# Side-chain swaps in a nanobody against a Rieske domain protein

The target is a Rieske domain-containing protein from Bacteroidota.

Target sequence: MNKNSHLILFIILLNLCCNKDEFNFPDTNVNFFIYPNNPSSEGLHFPGGTLNIEGGVNGIIIFHDYLDNYIAYDRACTNNPLLSCEQVNLDTESVNILKCNCCPSNYLIFDGSVVNGPAQNSLKRYNTSFDGIVLRIFN

Starting nanobody, numbered sequentially rather than by an antibody scheme: QVQLQESGGGLVQAGGSLRLSCKASGIIVSDTIMTWYRQAPGKERELVALIQPGGTTLTVDSVKGRFTISRDNVQNTVYLEMNNLKPEDTAVYYCNAIDLERREEYWGQGTQVTVSS

Predicted starting complex, target first:
Amino acid sequence: MNKNSHLILFIILLNLCCNKDEFNFPDTNVNFFIYPNNPSSEGLHFPGGTLNIEGGVNGIIIFHDYLDNYIAYDRACTNNPLLSCEQVNLDTESVNILKCNCCPSNYLIFDGSVVNGPAQNSLKRYNTSFDGIVLRIFN
Amino acid sequence: QVQLQESGGGLVQAGGSLRLSCKASGIIVSDTIMTWYRQAPGKERELVALIQPGGTTLTVDSVKGRFTISRDNVQNTVYLEMNNLKPEDTAVYYCNAIDLERREEYWGQGTQVTVSS
Repeated sequence: MNKNSHLILFIILLNLCCNKDEFNFPDTNVNFFIYPNNPSSEGLHFPGGTLNIEGGVNGIIIFHDYLDNYIAYDRACTNNPLLSCEQVNLDTESVNILKCNCCPSNYLIFDGSVVNGPAQNSLKRYNTSFDGIVLRIFN
Repeated sequence: QVQLQESGGGLVQAGGSLRLSCKASGIIVSDTIMTWYRQAPGKERELVALIQPGGTTLTVDSVKGRFTISRDNVQNTVYLEMNNLKPEDTAVYYCNAIDLERREEYWGQGTQVTVSS
């Protein structure tokens, strides 16, 4: 990616996160510490797995991706994020899809992008940092 | 060394068909998550289709019914069969691989598809 557009631009997506895609998404404070290797985090033990935690607007889903990174999204479907039923879950039938409970929207888990509307914006992604033991999820 | 080489792009009239190929070396496509992305001028790169090691596929709604991802394990090649092409399908198409064993991601150089009205 060209550095001269990074910062004020487009740029900045240094963490490949589309944070600029959230419009009218409710504000919330997120600062959680997770131990991905503990028994309570079984869903995060292997690449491809997920763990749901409370927090954010409508819950947080953590994905242990195939590159050994952890990605965290707010589970609020961006079609109407203030409705409690507008919550995404990992789809049991479709590969790598997060599906909204109450509308047809679904999203690619790899980057939170919309696969099928009516939602028009990617999932809200939180920052993550991992030191080998503790995963921090924050905004 | 892993290499992904796309081919099969070109100029085609609206309503026409193309088949893109992604020849892989250094990985085995049947053990890899293989994905086609595309990027039109001035737009962000977007998912088109993927195929999992077990053979399960995903195709985005905007091209569903027109595009089909498949693979040939003998040729170690992944295809994107594109039918009923529209001008809005004009883009550079990229092959992507996620090697589950090495936990590494690879990209091809891209192949241009141009659909004229």

Every structure and binding effect described here is inferred by computation, not observed in an experiment.

## Trial 1

Three binder residues change: Ile33 to Lys in CDR1, Leu50 to Val in CDR2 and Glu105 to Leu in CDR3. On the target, Ile33 rests against Tyr66 and Phe110, Leu50 against Leu108 and Phe110, and Glu105 against Leu67.

Compared with the starting design, the swaps produce looser predicted binding. No reliable pose emerges. Placing a charge among aromatic rings and shortening a nearby leucine could both spoil hydrophobic packing. The starting sequence remains the working design.

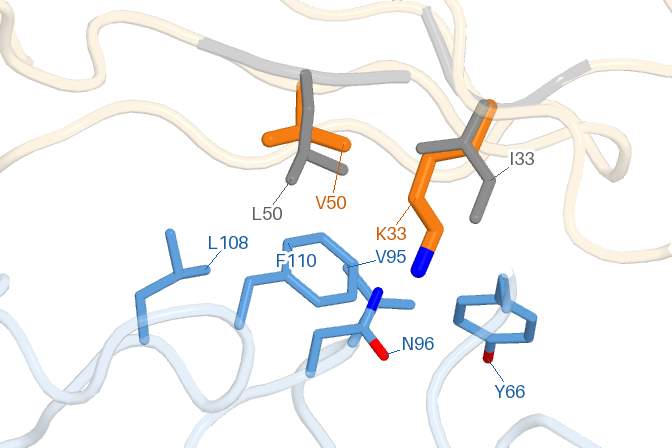
Ile33 to Lys and Leu50 to Val, overlaid on the earlier pose near target Tyr66, Leu108 and Phe110, with old side chains gray, new ones orange and target residues blue. Throughout, dashed lines are the polar contacts of just the one model drawn; some don't hold up in repeat predictions, and the text doesn't count them.

## Trial 2

The binder takes Ile33 to Glu, Gln52 to Lys (CDR2) and Ile98 to Asp (CDR3). Ile33 lies on the target's Tyr66 and Phe110, Gln52 meets Val95, and Ile98 grazes Tyr66 and Leu67.

This variant is predicted to reduce affinity, and its placement is uncertain. Each swap brings a charge toward largely nonpolar side chains, which may cost hydration without supplying a partner.

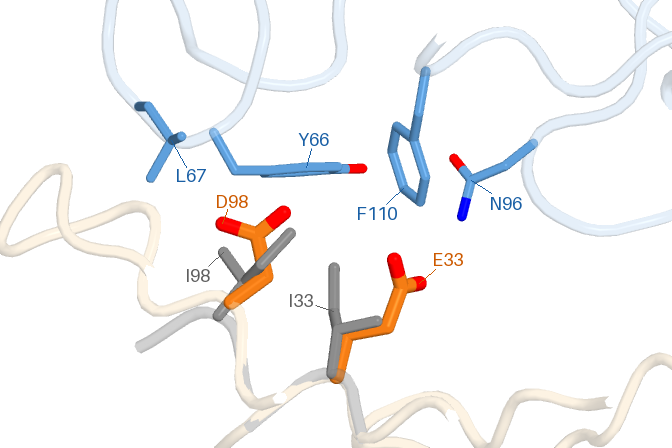
Ile33 to Glu and Ile98 to Asp, overlaid on the earlier pose near target Tyr66, Leu67 and Phe110.

## Trial 3

The swap is Leu100 to Tyr in CDR3, where the leucine leans on the target's Tyr66.

The variant is expected to perform worse than the working design, with no dependable binding geometry. Aromatic rings can pair well, but tyrosine's longer, stiffer shape may fit poorly here.

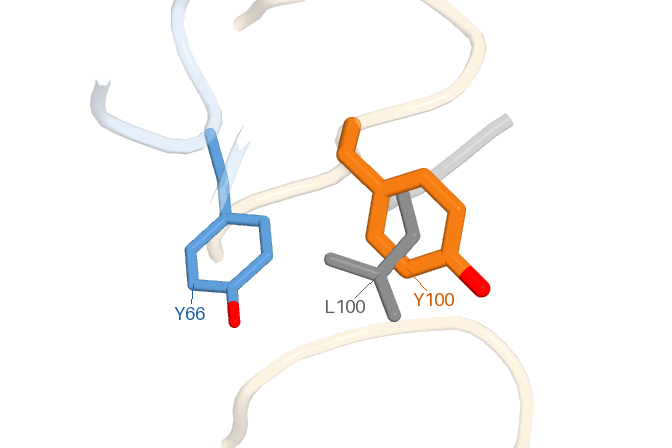
Leu100 to Tyr beside target Tyr66.

## Trial 4

Binder Leu58, in CDR2 and in contact with the target's Ile97, becomes Pro.

After this swap, the binder is predicted to bind more loosely, and its position is unresolved. Proline lacks leucine's reach and removes a backbone NH, so either packing or local backbone structure could suffer.

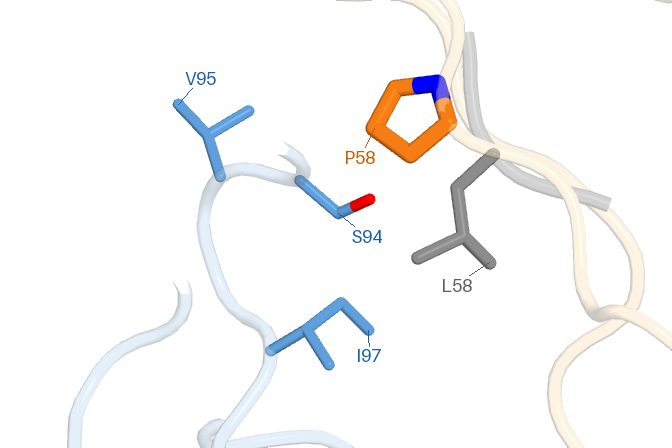
Leu58 to Pro near target Ser94, Val95 and Ile97.

## Trial 5

The swaps are Ile33 to Phe and Leu50 to Trp. Both original residues touch the target's Phe110, with Ile33 also reaching Tyr66 and Leu50 reaching Leu108.

The prediction flags a possible affinity loss and yields no trustworthy complex. Both replacements are hydrophobic, so size is the likelier problem: either ring system could crowd this patch.

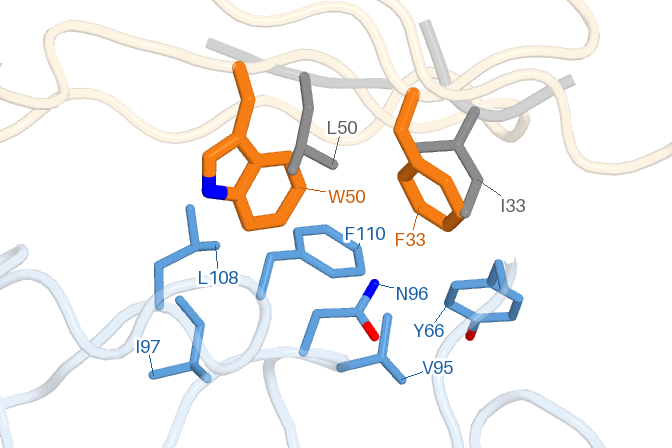
Ile33 to Phe and Leu50 to Trp near target Tyr66, Leu108 and Phe110.

## Trial 6

CDR3 receives Leu100 to Arg and Glu105 to Tyr. The old side chains contact the target's Tyr66 and Leu67, respectively.

Relative to the working design, the pair gives weaker modelled binding and no settled pose. As in trial 3, losing leucine's fit against Tyr66 may matter, though the swap at 105 could also be responsible.

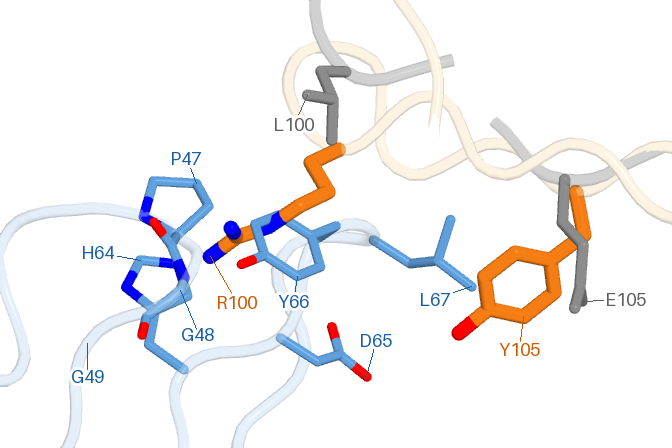
Leu100 to Arg and Glu105 to Tyr, overlaid on the earlier pose near target Tyr66 and Leu67.

## Trial 7

This trial combines Thr56 to Ile in CDR2 with Arg103 to Val and Glu104 to Asp in CDR3. Thr56 has no lasting target contact. Arg103 touches the target's Pro47 and forms a salt bridge with Asp68, while Glu104 brushes Leu67.

The combination is computed to lower affinity, and it cannot be placed with confidence. Valine cannot pair with Asp68's negative charge, making the swap at 103 a plausible cause.

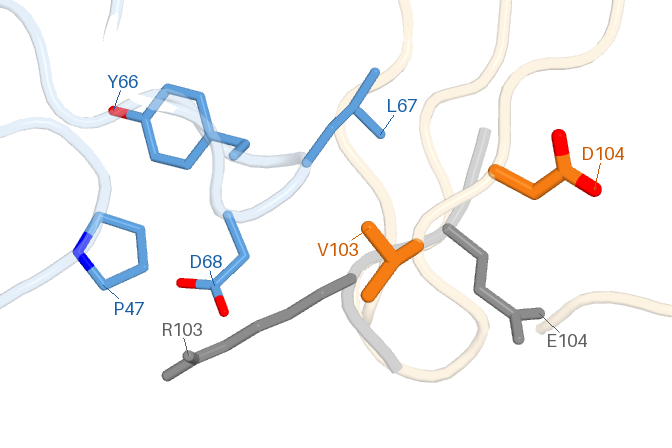
Arg103 to Val and Glu104 to Asp near target Pro47, Leu67 and Asp68.

## Trial 8

Binder Glu104, which only skims the target's Leu67, changes to Tyr.

Against the target, this variant is predicted to fare worse than the working design. Its pose is unreliable, and so faint an original contact does not explain the loss.

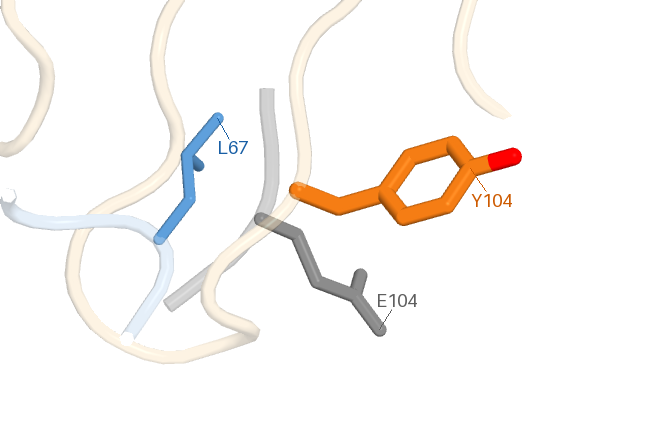
Glu104 to Tyr beside target Leu67.

## Trial 9

The binder takes Ile33 to Tyr, Leu50 to Asp and Arg103 to Tyr. Ile33 and Leu50 cover the target's Tyr66, Leu108 and Phe110, while Arg103 meets Pro47 and pairs with Asp68.

With these swaps, binding is expected to be looser, and no convincing arrangement appears. Added bulk at 33, a charge facing Leu108 and the missing salt bridge are all possible causes.

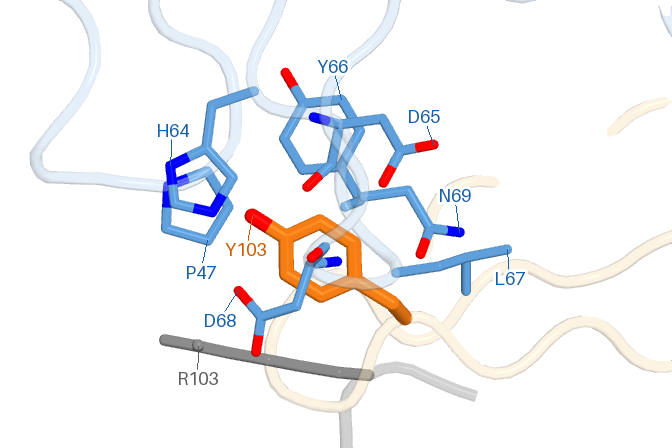
Arg103 to Tyr, overlaid on the earlier pose near target Pro47 and Asp68.

## Trial 10

The swaps are Asp31 to Leu in CDR1 and Gln52 to Met. Asp31 makes no persistent contact, and Gln52 sits against the target's Val95.

The prediction flags a possible affinity gain, and this variant becomes the working design. Leu31 stays clear of the target, while Met52 keeps the Val95 contact. A flexible, nonpolar methionine may suit valine better than a polar amide does, but neither swap is tested alone.

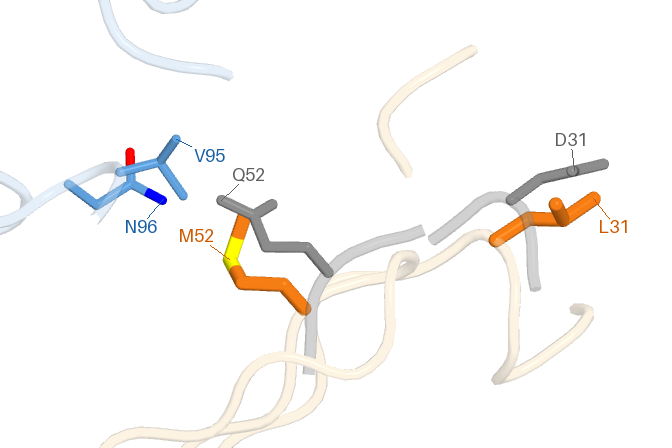
Gln52 to Met and Asp31 to Leu, with target Val95 and Asn96.

## Trial 11

CDR3 takes Ile98 to Arg, Glu101 to Pro and Arg103 to Lys. Ile98 lightly touches the target's Tyr66 and Leu67, Glu101 has no stable contact, and Arg103 lies against Asp68 in a salt bridge.

Compared with the working design, these swaps produce much tighter predicted binding, and all three are carried forward.

Arg98 packs against the target's Leu67 and forms a salt bridge with Asp111. Lys103 keeps the Asp68 pairing and also reaches Leu67, while Pro101 stays off the target. In the binder's framework, Tyr37 now touches and hydrogen-bonds to target Asp111, and Leu47 gains target Ser113. Binder Ile33 loses Tyr66, and Glu105 loses Leu67.

Long basic side chains seem well suited here, since their carbon stems can cover leucine while their tips reach aspartates. Proline may also stiffen the loop, so the gain belongs to the set.

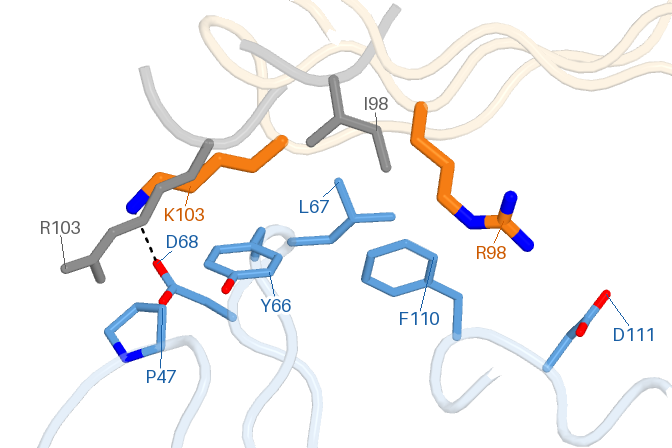
Ile98 to Arg and Arg103 to Lys near target Leu67, Asp68 and Asp111.

## Trial 12

The swaps are Ile33 to Asp, Asp99 to Asn (CDR3) and Lys103 to Val. Ile33 rests on the target's Phe110, Asp99 grazes Leu67, and Lys103 contacts Leu67 and pairs with Asp68.

This variant is predicted to reduce affinity sharply, leaving no credible pose. It gives up both a hydrophobic contact and a salt bridge, and either loss could be costly.

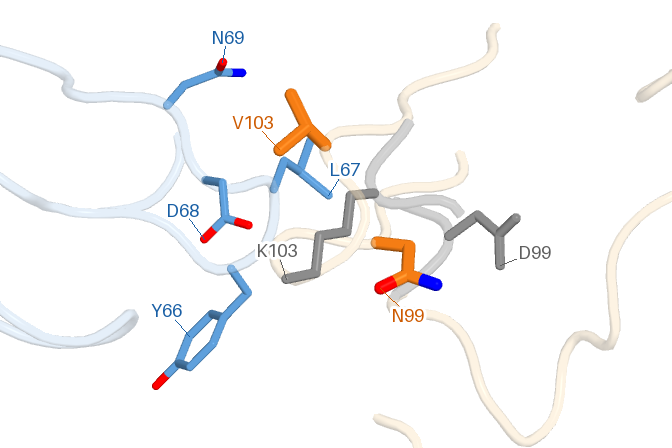
Lys103 to Val and Asp99 to Asn, overlaid on the earlier pose near target Leu67 and Asp68.

## Trial 13

Here Ile33 to Asp is paired with Leu100 to Phe. The old residues contact the target's Phe110 and Tyr66, respectively.

The variant is expected to perform far worse than the working design, and the binder shifts on the target. Phe100 spreads across the target's Tyr66, Leu67 and Phe110, and binder Arg98 also reaches Phe110. However, Asp33 hardly meets Phe110, and binder Leu50 loses Leu108. The new contacts apparently cannot make up for disturbing the original hydrophobic fit.

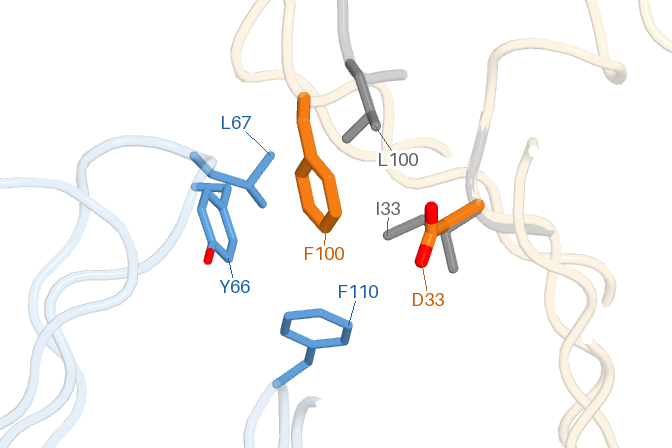
Ile33 to Asp and Leu100 to Phe near target Tyr66, Leu67 and Phe110, with the old binder overlaid on the new pose.

## Trial 14

The binder takes Ile33 to Lys, Leu58 to Trp and Glu104 to Phe. Ile33 touches the target's Phe110, Leu58 now spans Ile97 and Val115, and Glu104 brushes Leu67.

After these swaps, the binder is predicted to bind far more loosely, and its orientation is uncertain. Charge at 33 and a ring at 104 have both appeared in earlier losses, so any crowding by Trp58 cannot be judged separately.

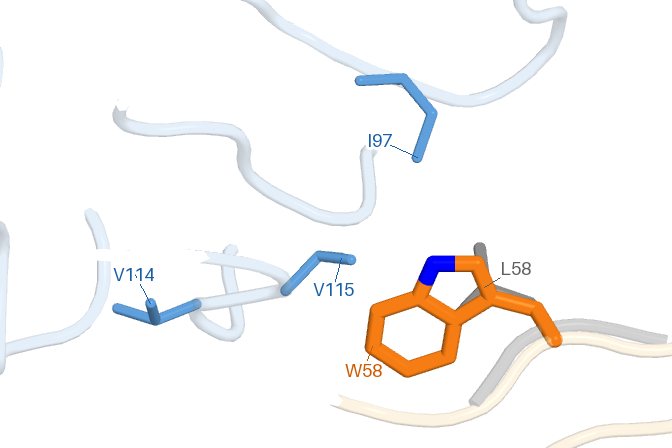
Leu58 to Trp, overlaid on the earlier pose near target Ile97, Val114 and Val115.

## Trial 15

The swaps are Leu50 to Ala and Arg98 to Tyr. Leu50 contacts the target's Leu108, while Arg98 lies along Leu67 and pairs with Asp111.

The prediction flags a possible large affinity loss, with no well-defined complex. Alanine may leave a gap beside Leu108, and tyrosine cannot replace the positive charge facing Asp111.

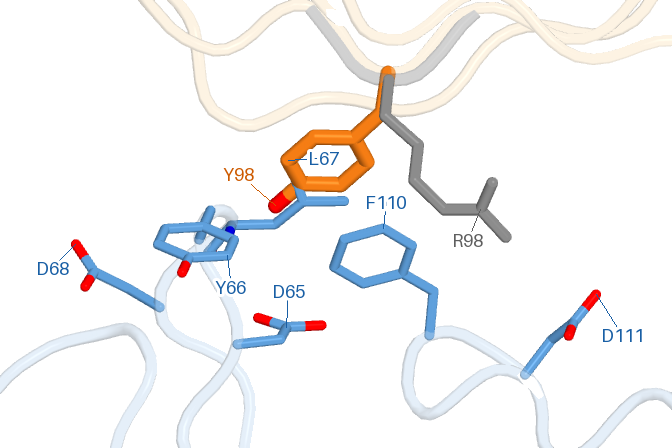
Arg98 to Tyr, overlaid on the earlier pose near target Leu67 and Asp111.

## Trial 16

CDR3 receives Arg98 to Ser and Lys103 to Pro. Both old residues touch the target's Leu67, and they pair with Asp111 and Asp68, respectively.

Relative to the working design, the swaps give much weaker modelled binding and no secure placement. Neither replacement is long or charged, which supports the reading of trial 11, although proline could also distort the loop.

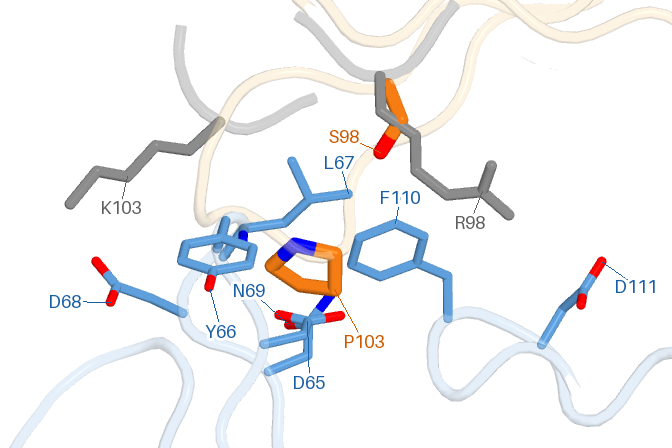
Arg98 to Ser and Lys103 to Pro, overlaid on the earlier pose near target Leu67, Asp68 and Asp111.

## Trial 17

Binder Gly54, a CDR2 residue with no sustained target contact, changes to Asp.

This swap is computed to enhance affinity and joins the working design. Asp54 also stays away from the target, so contacts do not explain the gain. An effect on loop shape is possible.

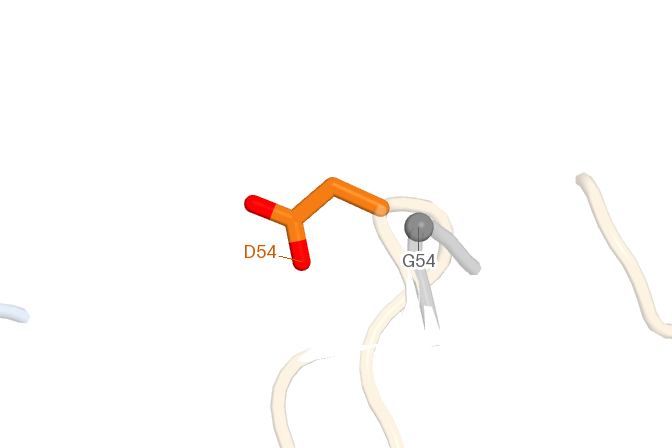
Gly54 to Asp, with no target residue close enough to draw.

## Trial 18

The swaps are Ile28 to Leu in CDR1, Thr56 to Asp and Leu58 to Ile. Of the old residues, only Leu58 steadily touches the target, at Ile97 and Val115.

The variant is predicted to perform on par with the working design, which stays unchanged. Leu28 and Asp56 remain outside the interface, and Ile58 keeps Val115 but loses Ile97. A similarly sized aliphatic residue seems tolerable at 58, at least alongside these swaps.

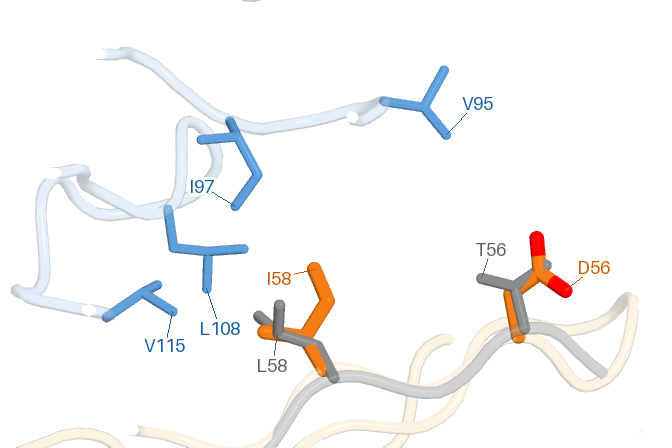
Leu58 to Ile and Thr56 to Asp near target Ile97 and Val115.

## What this target wants from a binder

The best design overall comes from trial 17 and carries Asp31 to Leu, Gln52 to Met, Gly54 to Asp, Ile98 to Arg, Glu101 to Pro and Arg103 to Lys. It is predicted to bind far better than the start, with a confidently modelled interface.

Final sequence: QVQLQESGGGLVQAGGSLRLSCKASGIIVSLTIMTWYRQAPGKERELVALIMPDGTTLTVDSVKGRFTISRDNVQNTVYLEMNNLKPEDTAVYYCNARDLPRKEEYWGQGTQVTVSS

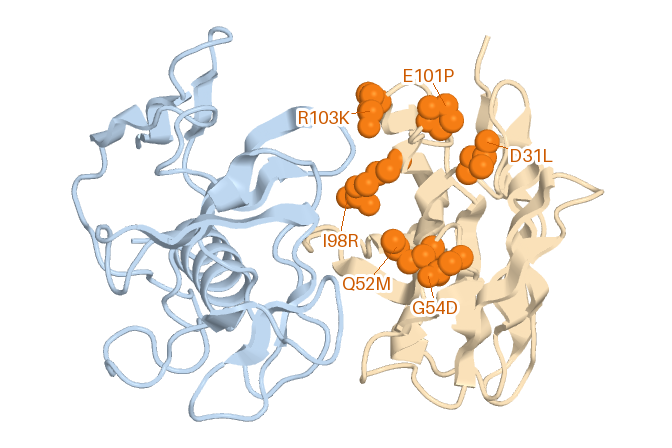
The final complex, with the target pale blue, the binder pale orange and side chains that differ from the start as orange spheres.

The predictions favor medium-sized nonpolar side chains against the target's hydrophobic surface. Binder Ile33, Leu50 and Met52 now all meet Phe110, Leu47 and Leu50 cover Leu108, and Leu58 spans Ile97 and Val115.

They also favor long basic residues at binder positions 98 and 103, beside the target's Leu67. The salt bridges of trial 11 do not appear in the final model, so those exact pairings are uncertain. Arg98 and Lys103 both still touch Leu67, and Lys103 also contacts Asp68 and hydrogen-bonds to the backbone of Tyr66.

The binder's framework contributes too, though no swap tests it. Tyr37 hydrogen-bonds to target Asp111, Leu47 touches Ser113, and Val60 meets Val115. Binder Asp61 rests against Asn116 and shares a backbone hydrogen bond with Val115.

Tested alone, proline at binder position 58 and tyrosine at 100 or 104 each lower predicted affinity. With less certainty, because these swaps come in groups, the predictions argue against charges or rings at 33, against shrinking, enlarging or charging Leu50, and against removing the positive charge at 98 or 103.